The nanobody in this exercise covers a mostly helical surface of a terminase large subunit, where acidic side chains lie beside a nonpolar patch. Structures and binding effects alike are model predictions, so experiments might tell a different story.

Target sequence: MVDDYIIEHPSYQYAKDVVDGKIISGKYIFKECQKFLNELENEDSEYFLDIETLEMIDGLTRLINMPDGVRKGQSAYDSLGGFQWYFIVNVLCWKHKSNPEKRKYEKSIMLIGRKNGK

Starting nanobody: QVQLQESGGGLVQAGGSLRLSCAASGRTDSIRITGWFRQAPGKEREFVAAITSRRGYTNYADSVKGRFTISRDNAKNTVYLQMNSLKPEDTAVYYCAAFVRQPKSLLKLYWGQGTQVTVSS

Modelled complex:
């Protein structure tokens, strides 16, 4: 059962909009969004989307002002678009059911953090 | 629907320690994140530390890593900030903040009134 916090989140809404045709995407992005939505419903998956991690990212991004950018004082949360949220959530929030302290994409987190200043 | 009360501030010499407390009341079972922020005179409010309510995931500002520790006591609905190796630059009003989950999965932010921390040379 998918938690309402996930369903109402910009990352889920982006993926849903892509699959429903509301956002035009390439074939690869469409397939990835479909996999994401299917995995959320897959009770047999090795992984789960960790809501507590998602909440921490949401909270921190709302409280951190963008140092540079189009609008001074705008939160990082408000500066991110649907695709960026989809990407962040998929990289950071999937955890192993057998060991919830272990992220699904540990190597990707390291690379993304270096490039994005995180 | 959530009230936050900070305590534990005061005057301390550089190198000293203080422990701040943030006691929550009201709809405390819906609190998802509790954090500490600080504001020095003439500066913008800045993030210090945060902790999640269930698994206790923590995050710290770079300026306090290794010196400050956030922790929680769920039985008392209280979050603590242990501040060690204090510097004059840590002088500020410290605010507790909580993100509370709403019925539509939104997080609503609540603030405490603040407690003064003054670190003398």

Residues are numbered sequentially along each chain, without an antibody numbering scheme. At the start, the binder's CDR2 loop meets target Asp50, Glu52 and Met56, while CDR1 touches Glu55 and Met56. CDR3 reaches target Tyr5, Gly59, Arg62 and Leu63, and the framework rests against Leu60 and Leu63. Every replacement is in the binder, and each mutant is built on, and compared with, the best design so far.

What does F99H/L107F/L109G do in CDR3? The mutant is a poorer predicted binder. Binder His99 keeps the old phenylalanine's contacts with target Gly59 and Arg62 but loses Leu63. Binder Phe107 makes the same contacts as leucine did, and Gly109 only grazes the target. Thinner nonpolar cover over target Leu63 may be the cost.

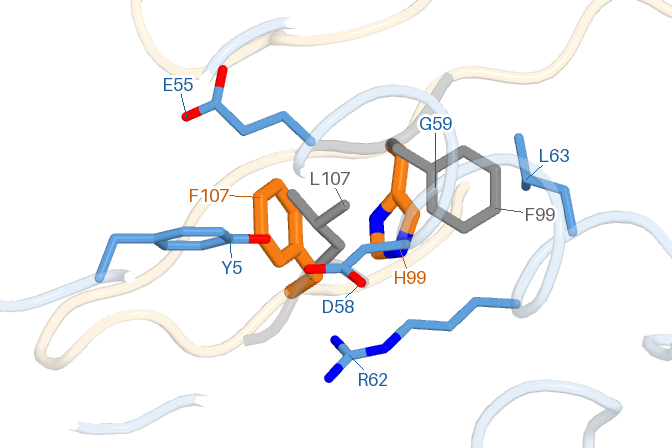
L107F and F99H near target Tyr5, Arg62 and Leu63, with the old binder laid onto the new pose and old side chains gray, new ones orange and target residues blue. Each close-up shows one of several predicted models, with close polar atoms joined by dashes; the text goes by what most predictions agree on, which may be fewer bonds.

How does R32N/I33R/S105E fare? It is predicted to bind far worse. Binder Arg32 and Ile33 both lay against target Glu55, and Ile33 also against Met56. A charged arginine may suit that methionine poorly, but the mutant has no reliable placement in which to check this.

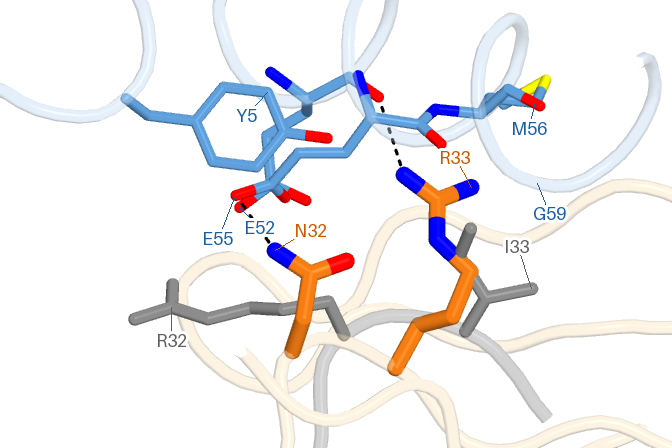
I33R and R32N with target Glu55 and Met56.

What follows from I33T/F99Y/S105G/L107I? This mutant comes out behind in the prediction. Binder positions 33, 99 and 107 all supplied nonpolar contacts, to target Met56, Leu63 and Tyr5 respectively. The new binding geometry is uncertain, so the loss cannot be traced to any one of them.

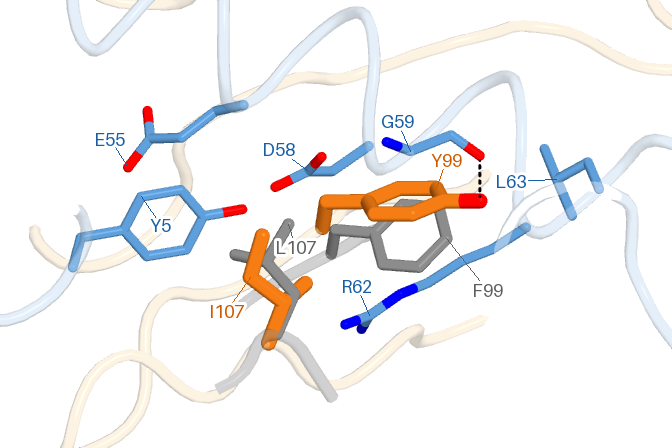
F99Y and L107I with target Tyr5, Gly59, Arg62 and Leu63.

What is the effect of R54Q/F99H/L109Y? The combination is predicted to be neutral. Binder Gln54 keeps the backbone hydrogen bond to target Glu52. Binder His99 now touches only target Gly59, but Tyr109 settles against Leu63, which the old leucine hardly reached. The tyrosine may make up for what the histidine gives away.

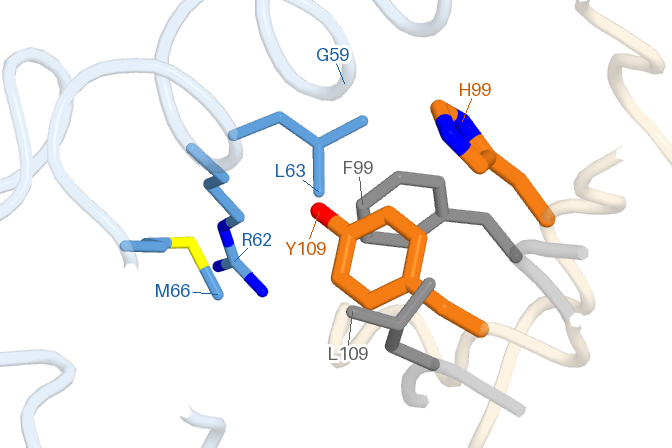
F99H and L109Y with target Gly59, Arg62 and Leu63.

Does I33L, in CDR1, make a difference? It is predicted to stabilize the complex, and Leu33 is carried forward. Binder Ile33 touched target Glu55 and Met56, whereas leucine rests on Met56 alone. Leucine branches farther from the backbone and may fit the methionine more comfortably, though the contacts alone do not account for the gain.

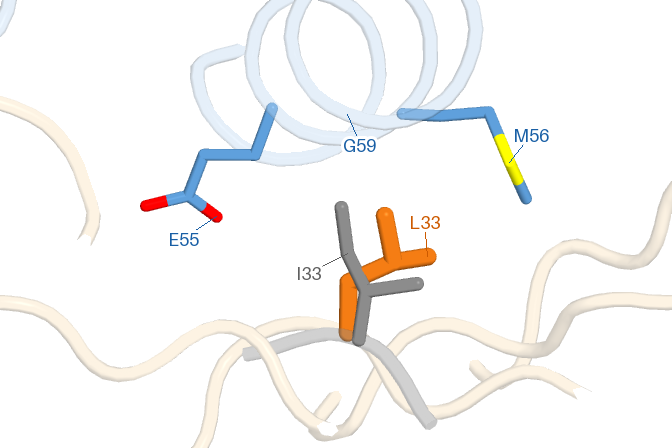
I33L with target Glu55, Met56 and Gly59.

What happens with A50I/G56F/L106I/L107H? The mutant falls far behind in the prediction. Binder position 50 shifts from target Met56 to Leu60, Phe56 finds no steady partner, and Ile106 loses target Glu8. Binder His107 adds a hydrogen bond to target Glu55, but Leu33 leaves target Met56 and Thr52 loses its hydrogen bond to target Glu52. The added bulk in CDR2 may disturb the fit of its neighbors.

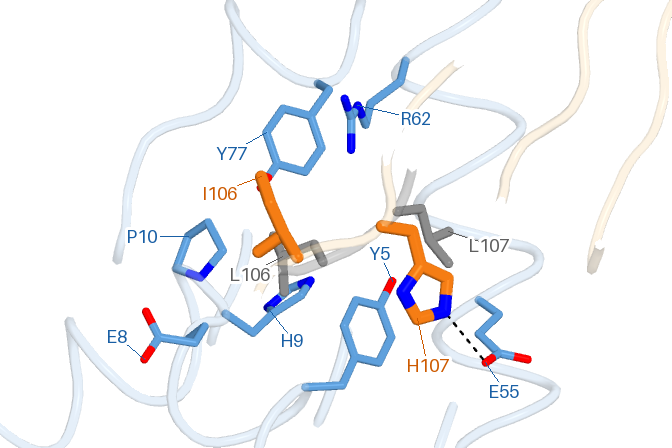
L106I and L107H with target Tyr5, Glu8, Glu55 and Arg62.

Where does R55A/N59E/L107M land? It is a poorer predicted binder. Binder Ala55 keeps the backbone hydrogen bond to target Glu52 but gives up the arginine's salt bridge and packing there. Binder Glu59 and Met107 retain their predecessors' contacts. Removing a positive charge and adding a negative one plausibly suits this acidic surface badly.

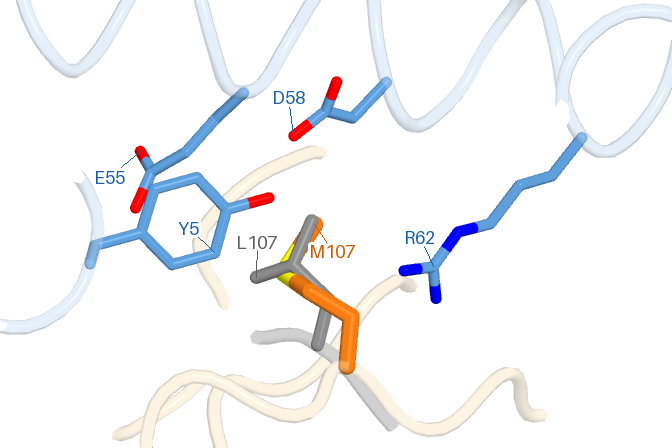
L107M with target Tyr5, Glu55 and Arg62.

How does L33T/I51L/L106F/L109D compare? Predicted binding is about the same. Binder Thr33 scarcely reaches target Met56, Phe106 moves from target Tyr5 and Glu8 to Arg62, and positions 51 and 109 stay marginal. Binder Leu107 loses its hydrogen bond to target Arg62, while Arg101 gains a salt bridge to target Glu55 and new backbone hydrogen bonds form elsewhere. The gains and losses may cancel.

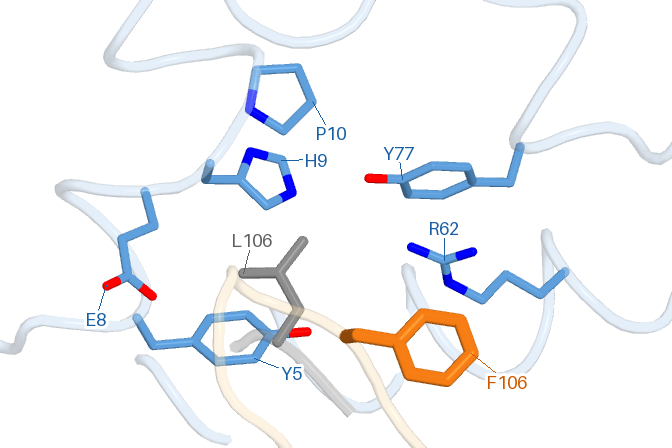
L106F with target Tyr5, Glu8 and Arg62.

What about R55K by itself? It is predicted to be neutral. Binder Lys55 keeps the backbone hydrogen bond and packing with target Glu52, and its salt bridge goes to target Asp50 instead of Glu52. Either basic side chain seems able to find an acidic partner here.

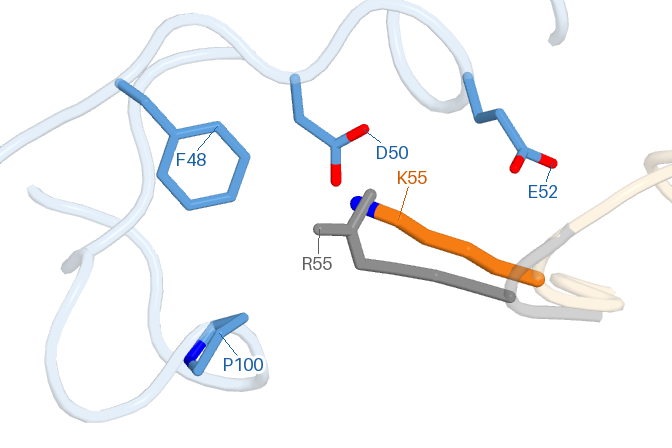
R55K with target Asp50 and Glu52.

And R55K/R101L/P103N together? This mutant comes out ahead in the prediction, and all three replacements are kept. Binder Lys55 again pairs with target Asp50. Binder Leu101 gives up a salt bridge to target Asp3 but stays against Tyr5, a suitable partner for a nonpolar side chain, and Asn103 has no steady contact. Binder Arg54 gains salt bridges to target Glu52 and Glu55. Since R55K alone was neutral, the gain probably involves one or both CDR3 replacements.

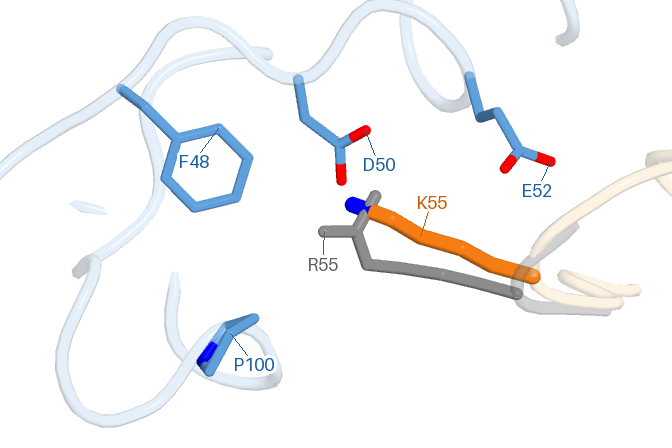
R55K with target Phe48, Asp50 and Glu52.

What comes of T52L/S53N/S105L? It is predicted to destabilize the complex greatly. Binder Thr52 hydrogen-bonded to target Glu52 while touching Met56, and leucine has no hydroxyl to offer. Binder Ser53 hardly touched the target, and Ser105 lay against target Glu8. The lost hydroxyl is a candidate cause, but no dependable complex emerges to show it.

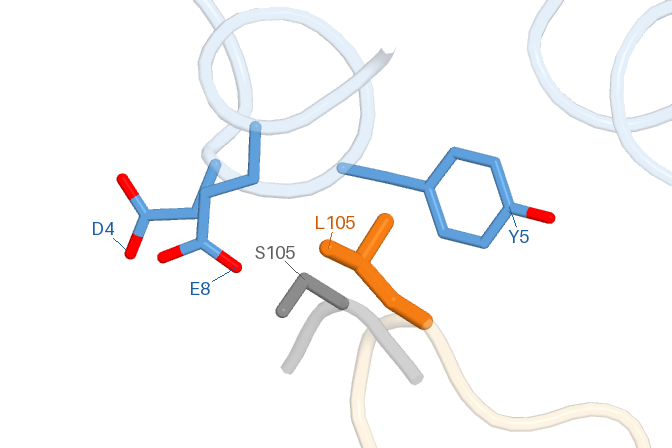
S105L with target Asp4, Tyr5 and Glu8.

How does CDR2 take I51V/T52A/Y57P? The mutant is a much poorer predicted binder. Binder Val51 stays peripheral, but Ala52 loses the hydrogen bond to target Glu52 and the contact with Met56. Binder Pro57 lacks the tyrosine's hydrogen bond to target Asp50, and Lys55 loses its salt bridge there too. Stripping polar partners from both acids probably explains much of the drop.

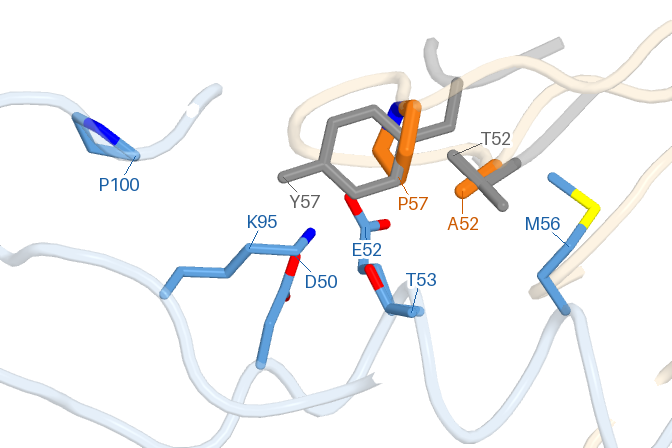
Y57P and T52A with target Asp50, Glu52, Thr53 and Met56.

What does R54S/Y57R/L101R bring? It is predicted to be strongly deleterious. Binder Ser54 keeps the backbone hydrogen bond but loses both salt bridges. Binder Arg57 pairs with target Asp50, yet gives up the tyrosine's packing and sits near the like charge of target Lys95. Binder Arg101 forms a salt bridge to target Glu55. New ion pairs are evidently not enough, perhaps because of that repulsion and the lost ring.

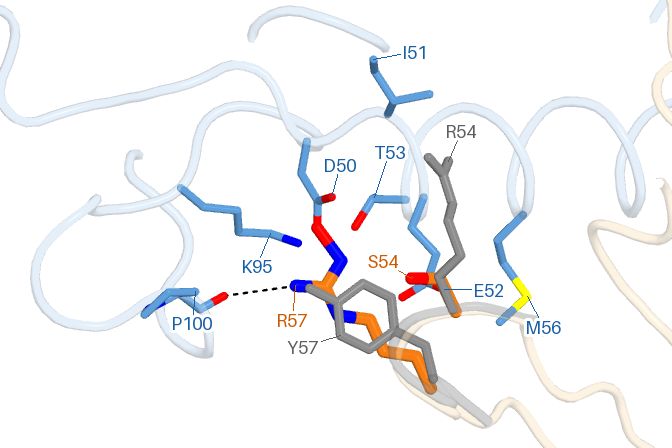
Y57R and R54S with target Asp50, Glu52, Thr53 and Lys95.

Does S53G change anything? The prediction is essentially unchanged. Serine and glycine at binder position 53 both just brush target Glu52, so the side chain seems to contribute little.

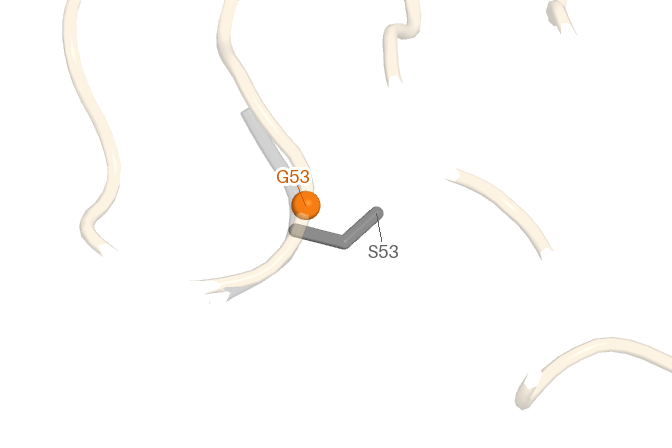
S53G, with no target residue close enough to be drawn.

What is the result of S30N/S53G/L106T/K108D? The mutant is predicted to bind better and becomes the best design so far. Binder positions 30 and 108 have no steady target contact before or after, Gly53 stays marginal, and Thr106 loses a faint touch on target Arg62. The contacts do not explain the gain, and S53G alone was neutral.

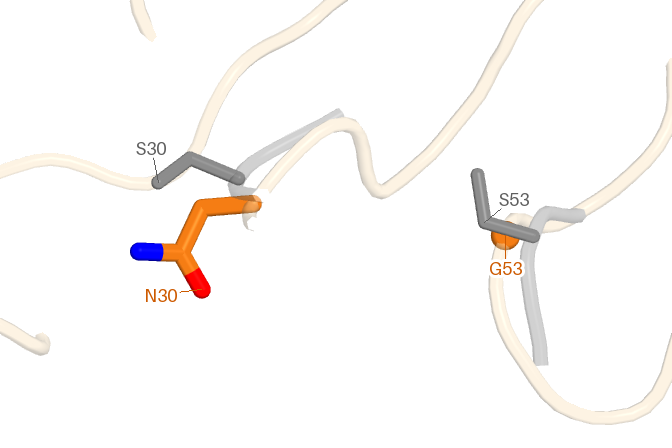
S53G and S30N, with no target residue close enough to be drawn.

What does F99P do on its own? It comes out far behind in the prediction. Binder Pro99 still touches target Gly59 and Leu63 but no longer Arg62. Binder Lys104 loses its backbone hydrogen bond with target Tyr5, and Leu107 loses both its Tyr5 contact and its hydrogen bond to Arg62. Histidine at 99 was tolerated in one combination, so proline's backbone constraint may matter as well as the missing aromatic ring.

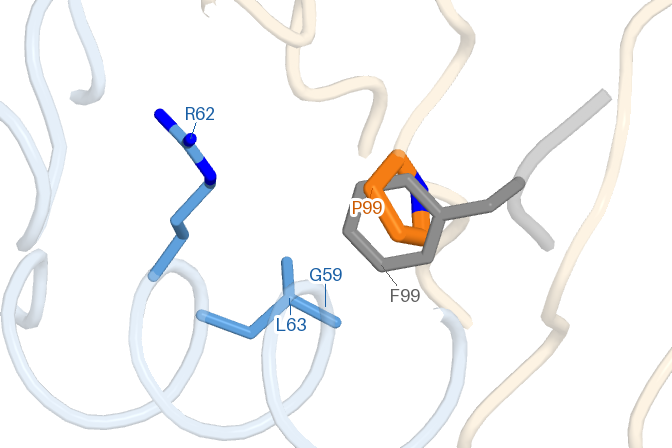
F99P with target Gly59, Arg62 and Leu63.

How does R54L turn out? It is predicted to be neutral. Binder Leu54 cannot form the arginine's salt bridge to target Glu52, but it keeps the packing and the backbone hydrogen bond. The charge appears dispensable here.

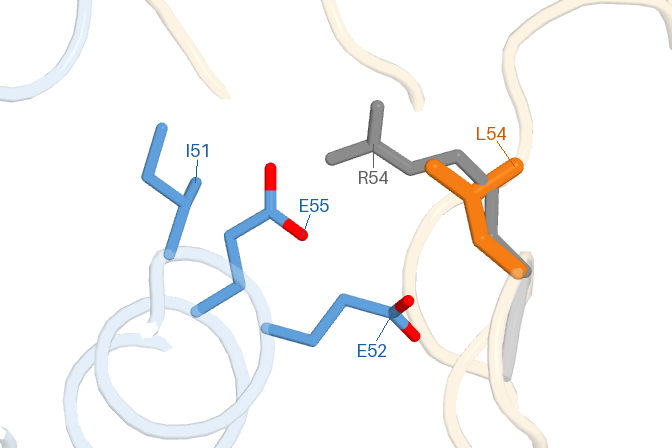
R54L with target Ile51, Glu52 and Glu55.

What happens with T52N/S105V/L107M? The mutant is predicted to bind much worse. The replaced binder residues held target Glu52 and Met56 (Thr52), Glu8 (Ser105), and Tyr5 and Arg62 (Leu107). Asparagine is polar but may not reproduce threonine's compact fit. That remains a guess, since the mutant cannot be placed on the target with confidence.

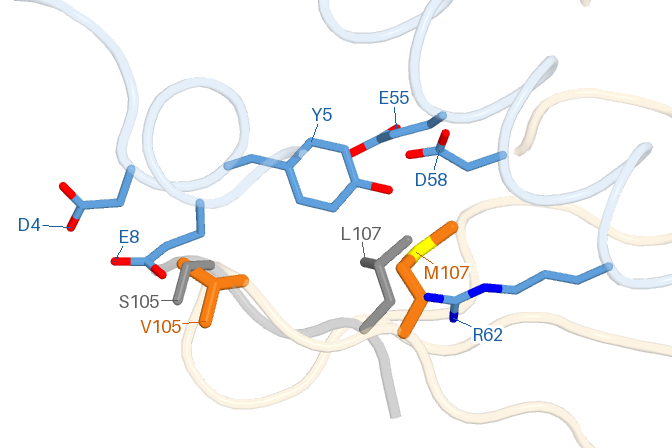
L107M and S105V with target Tyr5, Glu8 and Arg62.

What does R54N do? Predicted binding stays about level. Binder Asn54 loses the salt bridge to target Glu52 while keeping the packing and backbone hydrogen bond. As with leucine, the backbone seems to matter more than the charge.

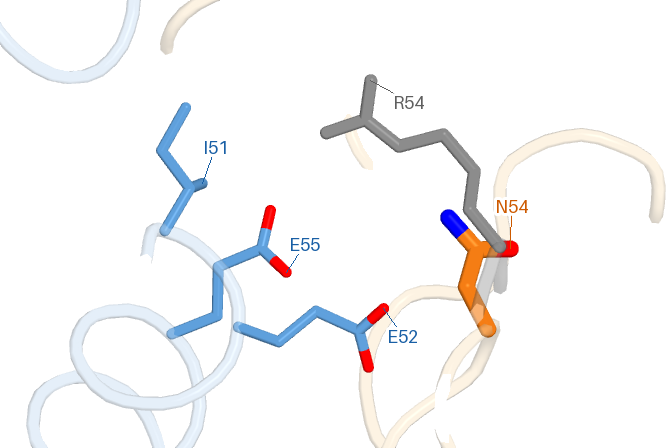
R54N with target Ile51, Glu52 and Glu55.

The best design overall carries S30N/I33L/S53G/R55K/R101L/P103N/L106T/K108D. It is a far better predicted binder than the starting nanobody, and its interface is modelled with confidence.

Final sequence: QVQLQESGGGLVQAGGSLRLSCAASGRTDNIRLTGWFRQAPGKEREFVAAITGRKGYTNYADSVKGRFTISRDNAKNTVYLQMNSLKPEDTAVYYCAAFVLQNKSTLDLYWGQGTQVTVSS

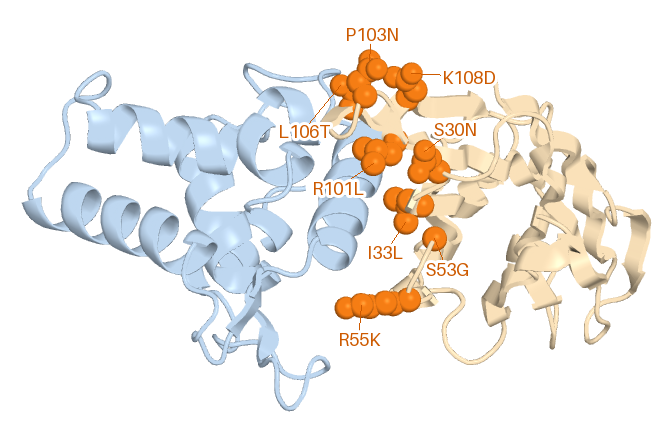
The whole final complex, with the target pale blue, the binder pale orange and side chains that differ from the start as orange spheres.

The predictions favor nonpolar cover over target Met56, Gly59, Leu60 and Leu63. Binder Leu33, Ala50 and Phe99 provide it, helped by Leu109 and framework residues Phe37, Phe47 and Trp111. Leucine is preferred to isoleucine at 33, the only gain isolated to one replacement. In CDR3, binder Leu101 and Leu107 rest on target Tyr5, and backbone hydrogen bonds link Lys104 to Tyr5 and Leu107 to target Arg62.

At target Asp50 and Glu52, the predictions favor the hydroxyl-bearing binder residues Thr52 and Tyr57. Every mutant that replaced either fared far worse, although always with other replacements present. Binder position 55 accepts lysine or arginine, position 54 tolerates leucine or asparagine with its backbone hydrogen bond intact, and position 53 takes serine or glycine.

The clearest thing to avoid is proline at binder position 99. Evidence from combined replacements also argues against crowding CDR2 at 50 and 56, placing a positive charge near target Lys95, and making the binder more negative at 55 and 59. An extra salt bridge is no guarantee of better predicted binding, even on this acidic surface.